Client: What is the target?

Consultant: A bacterial flagellar protein of the FlbD family.

Client: Here is its sequence: MIKLTRLNGSELYLNQDLIKSIEEKPDTTIELINGDRILVREQPDEIIDRIIAFRLRIVRLAGGDAQTTQSNVKSTNSFSFFPYF

And the starting nanobody: QVQLQESGGGLVQAGGSLRLSCAASGRTDSLLFIGWFRQAPGKEREFVATVLLEFGIFVYADFVKGRFTLSRDNAKNMVYLQMNSLKPEDTAVYYCGAATRYGSLKDESNYDYWGQGTQVTVSS

Folding the sequences together gives this model.
Amino acid sequence: MIKLTRLNGSELYLNQDLIKSIEEKPDTTIELINGDRILVREQPDEIIDRIIAFRLRIVRLAGGDAQTTQSNVKSTNSFSFFPYF
Amino acid sequence: QVQLQESGGGLVQAGGSLRLSCAASGRTDSLLFIGWFRQAPGKEREFVATVLLEFGIFVYADFVKGRFTLSRDNAKNMVYLQMNSLKPEDTAVYYCGAATRYGSLKDESNYDYWGQGTQVTVSS
């Protein structure tokens, strides 16, 4: 779940797996896989950053060692989806 | 290394449609974004649309306004840009780009690999 802000300032928690597409029109519009649309204050890059950050938190909570220095390629590959910019 | 090859450009009348294709080959398992930019004469390259490959999320520039649809075929390592309701201002060279690091999806400097471009010309 990622936390987002509706245009009216109310908060929502969205399951990122439901997101189909993101577009600015000029407000950020999230289209869900069911065709519903949600307008939010966050820009597309901010939404993507939150999705990536959530993935990183899940990996850490699953006991995965994000320290991949003794890791093999498979651990590095999983971590590579969460880049440092 | 990754190689990108665009196809599907051409001349079309205003209101018409084109479908651009981008074929990715090489070490495609490291790609995080693949998408489209365009460059009109005398202008800088501007973002059109991209897909986050791990998440299957499509992101579009504001000028698209529902006219373009990005899609992909993972089995063929293909990304498609369906362009409908084309306008003369859509005339540009369209480039396929791919990124191996997360960053600003609209910033061309974040994309590590580029195709040679395909010309799209929309006549009035």

Where is the site?

Consultant: Numbering each chain sequentially, it spans the target's strand from Lys20 to Glu24 and a helical face bearing Asp45, Ile48, Ile51, Ile52 and Arg55. All structures and outcomes here are computed, not measured. Each mutant is built on, and compared with, the incumbent, the best design so far.

Client: Give a verdict on glycine in place of the binder's Leu32: tighter, looser or the same?

Consultant: Predicted to be the same. The pose shifts, but neither residue makes steady target contact from this CDR1 position.

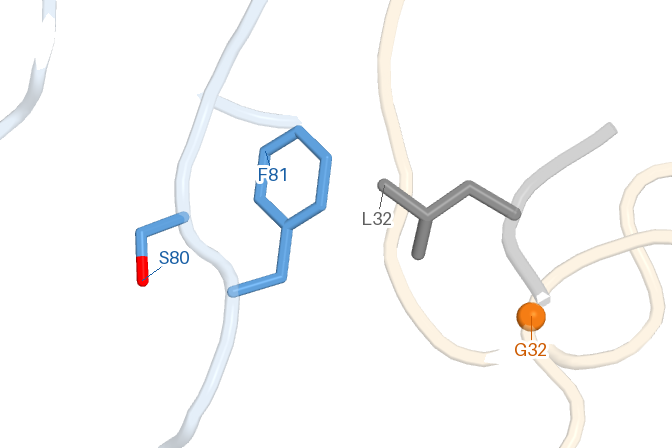
Glycine in place of Leu32 near target Ser80 and Phe81, with the old side chain gray, the new orange and the target blue. These views use one predicted model apiece and draw its polar contacts as dashes; the text goes by what most predictions agree on, which may be fewer bonds.

Client: What does tyrosine in place of Phe58 do?

Consultant: Nothing notable to predicted binding. Both CDR2 residues form backbone hydrogen bonds with target Lys20 and Ile22. Tyrosine also touches target Ser21, to no evident benefit.

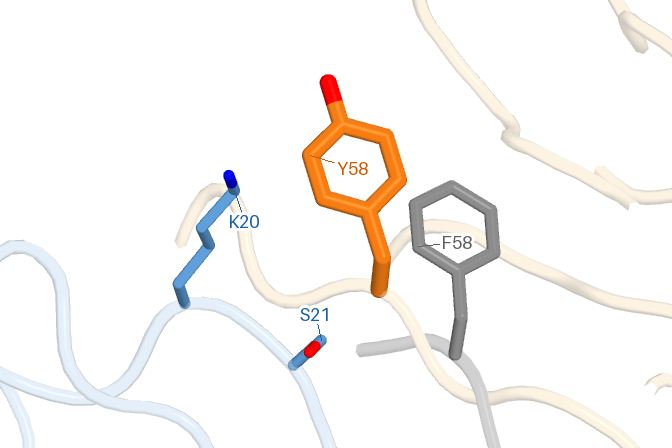
Tyrosine in place of Phe58, with target Lys20 and Ser21.

Client: Is asparagine in place of Phe55 likely to be harmful?

Consultant: No, likely neutral. The CDR2 ring rests on target Ile51 and Arg55, whereas asparagine only grazes Asp17 and Ile51. New packing elsewhere, binder Phe33 on target Ile48 and binder Leu105 on target Asp45, may compensate.

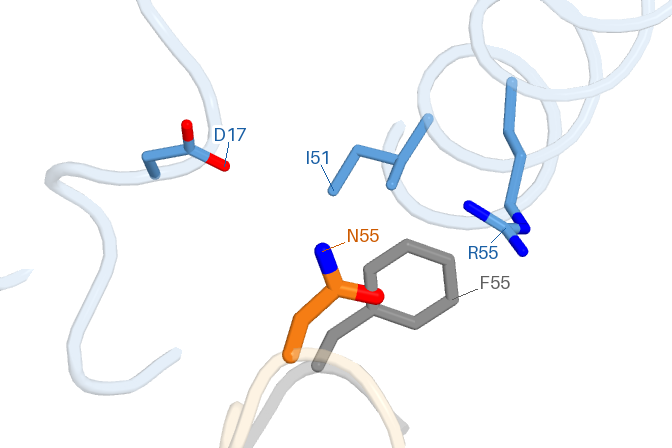
Asparagine in place of Phe55, with target Asp17, Ile51 and Arg55.

Client: Suppose we put leucine in place of Phe55 and histidine in place of Tyr102. A poorer binder?

Consultant: No, predicted to be about as good. Leucine preserves the packing on target Ile51 and Arg55. In CDR3, histidine keeps tyrosine's contact with target Ile52 and adds a hydrogen bond to Asp49, without the pair pulling ahead.

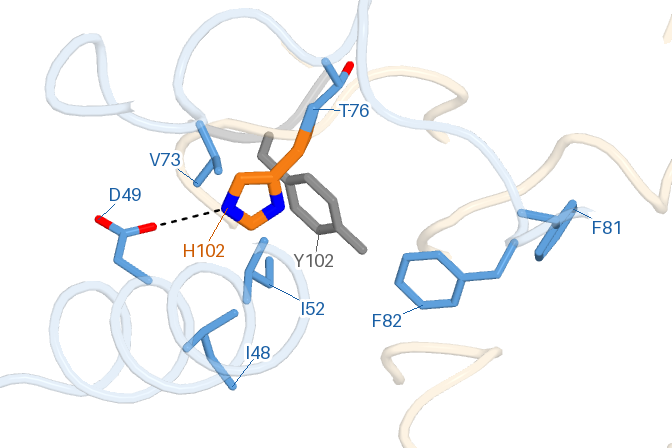
Histidine in place of Tyr102, with target Ile48, Asp49 and Ile52.

Client: Would lysine in place of Glu54, with valine in place of Ile57, bind any differently?

Consultant: Yes, more weakly, as modelled. In the incumbent's CDR2, Glu54 forms a salt bridge with target Arg55, and Ile57 lies against target Ile19 and Ile22. The mutant has no reliable pose, and either mutation could be responsible.

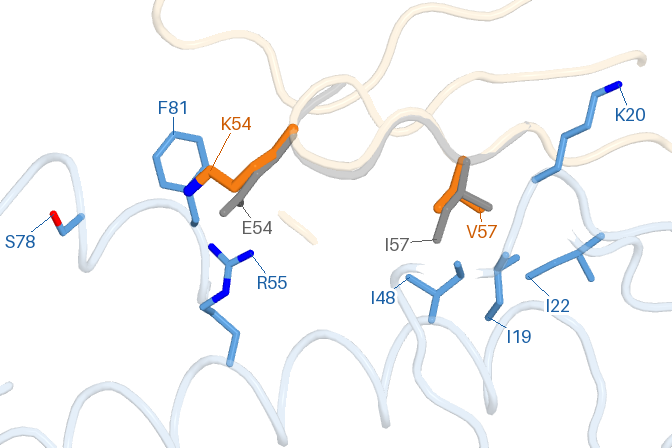
Valine in place of Ile57 and lysine in place of Glu54, laid onto the incumbent's pose beside target Ile19, Ile22 and Arg55.

Client: I'm considering ordering tryptophan in place of Glu54 with tyrosine in place of Ser104. Better or worse?

Consultant: Worse, by prediction. Bulky rings replace the partner of target Arg55 and a small CDR3 residue hydrogen-bonded to target Asp45. Crowding is possible, but the pose is too uncertain to tell.

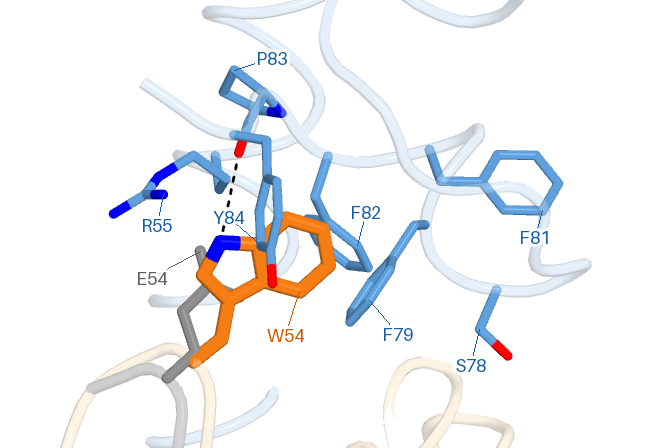
Tryptophan in place of Glu54, with target Arg55 and Phe81.

Client: Your verdict on asparagine in place of Phe58 with histidine in place of Tyr102?

Consultant: Predicted tighter, so this becomes the incumbent. Asparagine keeps the backbone bonds and touches target Ser21, while histidine stays on target Ile52. As the pose shifts, binder Val59 settles against target Ile22 and Pro44, and binder Tyr60 adds a backbone bond to target Glu24. Neither mutation can take sole credit.

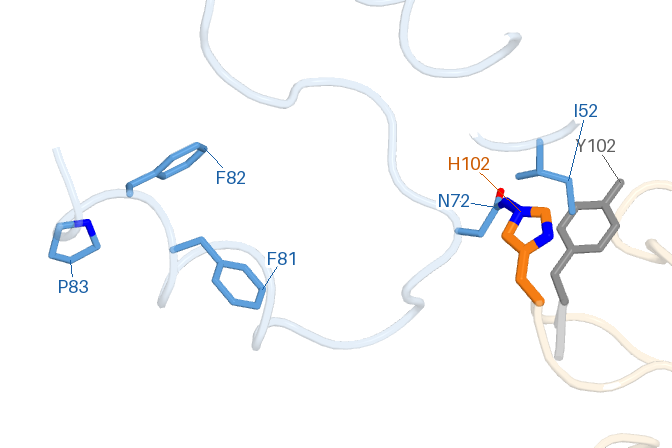
Histidine in place of Tyr102, with target Ile52 and Phe81.

Client: What does valine in place of Asn58 do?

Consultant: It greatly strengthens predicted binding and is carried forward. The backbone bonds to target Lys20 and Ile22 persist, though the Ser21 contact and Tyr60's new bond go. Binder His102 gains packing and a hydrogen bond with target Asp45. Compact, beta-branched valine favors extended backbone, so it may steady the strand pairing.

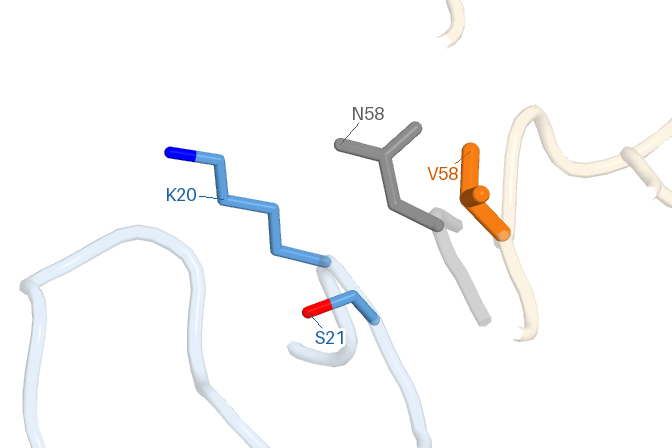
Valine in place of Asn58, with target Lys20 and Ser21.

Client: Is alanine in place of Ile57 likely to be harmful?

Consultant: Yes, likely very harmful, and no dependable pose emerges. A lone methyl group probably cannot fill the hydrophobic space that isoleucine occupies against target Ile19 and Ile22.

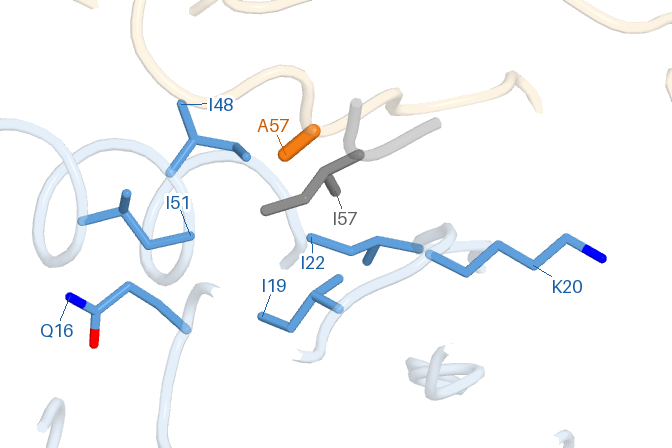
Alanine in place of Ile57, with target Ile19, Ile22 and Ile48.

Client: Suppose we put lysine in place of Arg101 and tyrosine in place of His102. A poorer binder?

Consultant: Yes, far poorer in the model. Neither residue at 101 holds a target contact. His102 hydrogen-bonds to target Asp45 and Asp49 and packs against Ile48 and Ile52, whereas tyrosine retains only Ile52. That suggests histidine's small polar ring fits this acidic, partly greasy patch better, although the mutation at 101 may contribute.

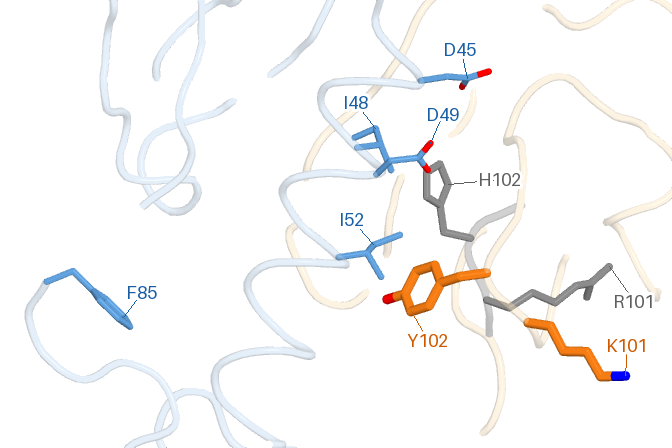
Tyrosine in place of His102 and lysine in place of Arg101, with target Asp45, Ile48, Asp49 and Ile52.

Client: Would isoleucine in place of Phe55 bind any differently?

Consultant: Yes, it is predicted to bind far more weakly. Of the ring's contacts with target Gln16, Ile51 and Arg55, only the last survives, and binder His102 loses hold of target Asp45 and Ile48. Since asparagine and leucine are tolerated in earlier mutants, branching next to the backbone may be the trouble.

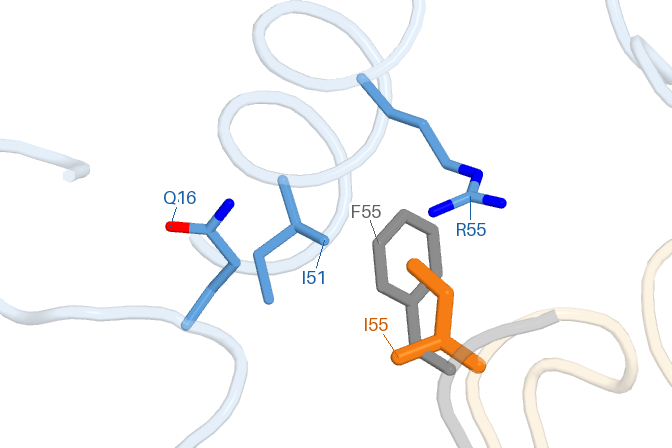
Isoleucine in place of Phe55, with target Gln16, Ile51 and Arg55.

Client: What about ordering proline in place of Glu54 with tyrosine in place of Gly56?

Consultant: Expect binding to drop. Proline makes no steady contact, and tyrosine, like glycine, merely brushes target Lys20. Binder Phe33 and Val59 both leave target Ile48. Either mutation could distort CDR2, since proline restricts the backbone and glycine permits unusual turns.

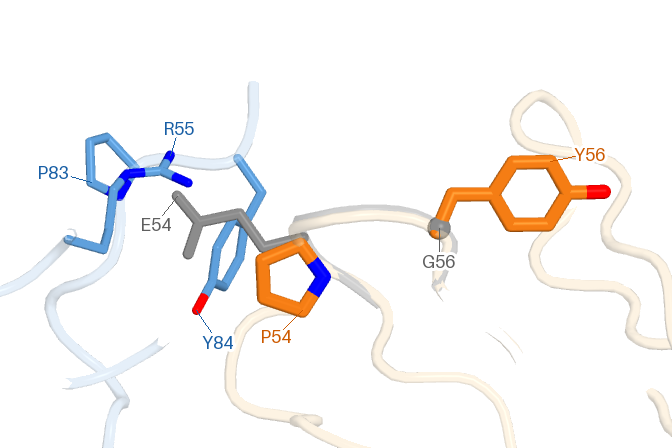
Proline in place of Glu54 and tyrosine in place of Gly56, with target Arg55, Pro83 and Tyr84.

Client: Your verdict on leucine in place of Phe55 with arginine in place of Thr100?

Consultant: The same, as computed. Leucine sits more lightly than the ring against target Gln16, Ile51 and Arg55, apparently at little cost. Position 100, in CDR3, has no steady contact either way.

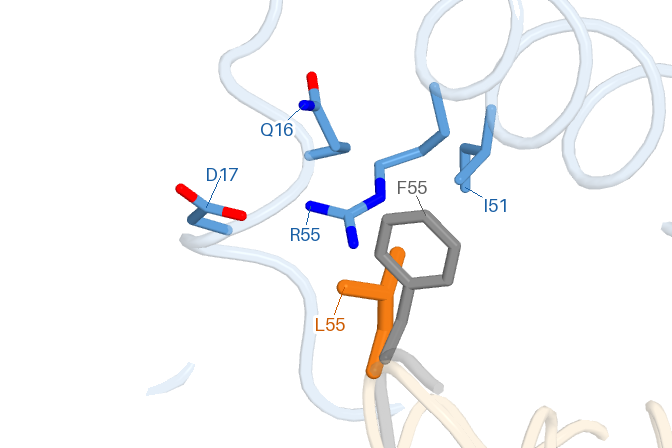
Leucine in place of Phe55, with target Gln16, Asp17, Ile51 and Arg55.

Client: What does lysine in place of Gly103 do?

Consultant: It strengthens predicted binding, giving a new incumbent. Both CDR3 residues only skim target Asp45, while the shifted pose brings binder Leu32 onto target Ile52. Positive charge near an acidic patch might help, but no salt bridge appears, and the residue's own contacts don't explain the gain.

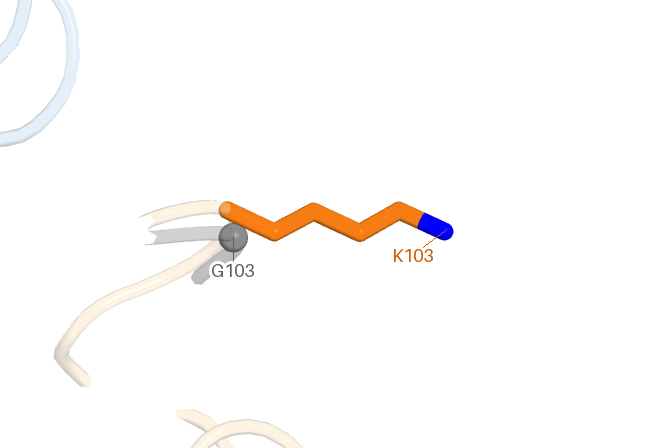
Lysine in place of Gly103, with no target residue close enough to draw.

Client: Is threonine in place of Ile34 likely to be harmful?

Consultant: No, likely neutral. This CDR1 position makes no lasting target contact with either side chain.

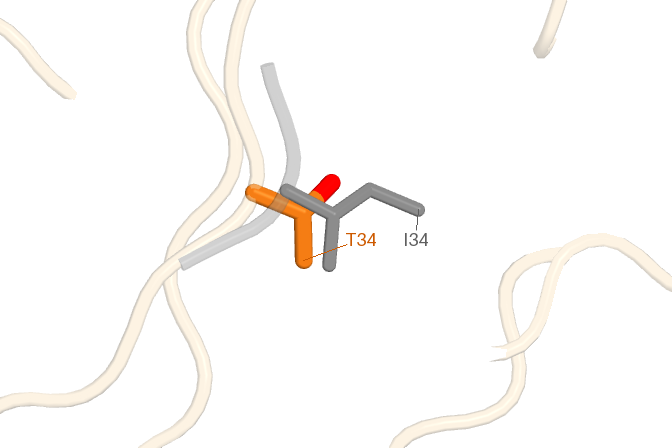
Threonine in place of Ile34, with no target residue close enough to draw.

Client: Suppose we put arginine in place of Thr100 on its own. A poorer binder?

Consultant: No, expected to be about as good. Like threonine, the long charged side chain finds no steady partner on the target.

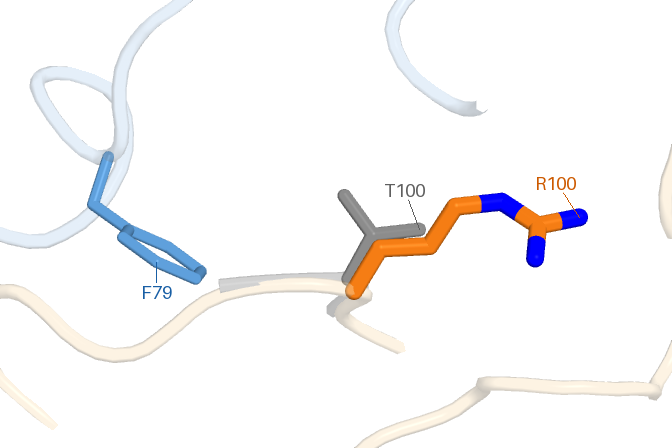
Arginine in place of Thr100, with target Phe79.

Client: Would valine in place of Leu52 bind any differently?

Consultant: Yes, more weakly in the prediction. This CDR2 leucine lightly touches target Ile48 and Ile51, while the shorter valine packs against Ile48 alone in a shifted pose. Reach may matter, but the contacts don't clearly explain the loss.

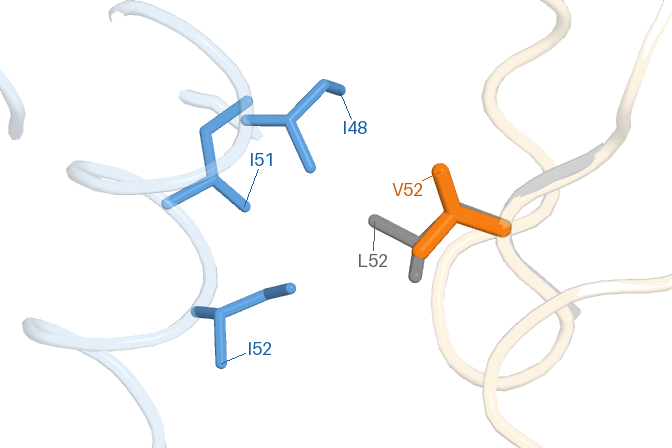
Valine in place of Leu52, with target Ile48, Ile51 and Ile52.

Client: If I order serine in place of Glu54, is it better or worse?

Consultant: Neither; predicted binding is about the same. Serine gives up the salt bridge to target Arg55 and just grazes Phe81. The bridge thus looks dispensable here, and its loss alone probably doesn't explain the weaker double mutants involving Glu54.

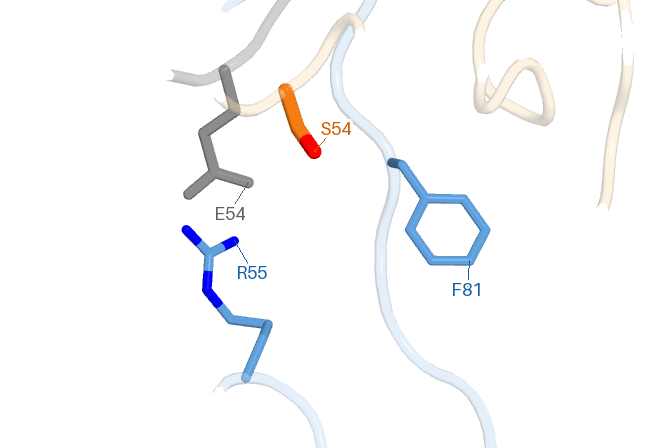
Serine in place of Glu54, with target Arg55 and Phe81.

Client: Which design is best overall?

Consultant: The one with valine in place of Phe58, histidine in place of Tyr102 and lysine in place of Gly103. It is predicted to bind far better than the start, with a confidently modelled interface.

Its sequence is: QVQLQESGGGLVQAGGSLRLSCAASGRTDSLLFIGWFRQAPGKEREFVATVLLEFGIVVYADFVKGRFTLSRDNAKNMVYLQMNSLKPEDTAVYYCGAATRHKSLKDESNYDYWGQGTQVTVSS

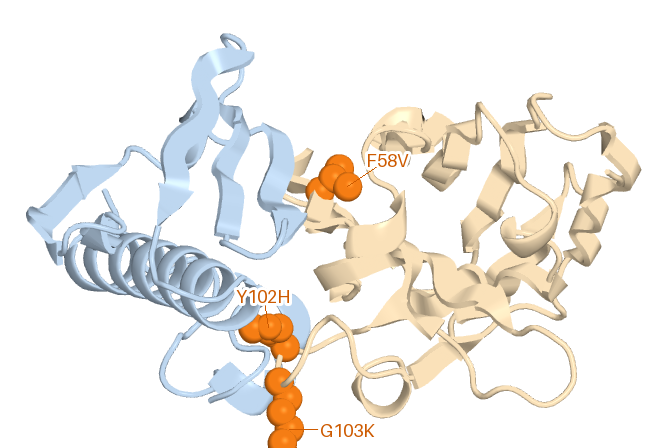
The final complex, target pale blue and binder pale orange, with side chains that differ from the start as orange spheres.

Client: So what does this target want from a binder?

Consultant: The predictions favor backbone pairing with target Lys20 and Ile22 through binder positions 58 and 60, with valine the best tried at 58, and a substantial hydrophobic side chain at 57 against target Ile19 and Ile22. On the helix, they favor histidine at binder 102, reaching target Asp45 and Asp49, and lysine over glycine at 103. Binder Phe33, Val59 and Leu105 cover target Ile48, while leucine suits 52 and phenylalanine or leucine suits 55.

They disfavor alanine at 57, isoleucine at 55 and valine at 52. Returning to tyrosine at 102, or putting lysine, tryptophan or proline at 54, also looks risky, though each appears only alongside another mutation.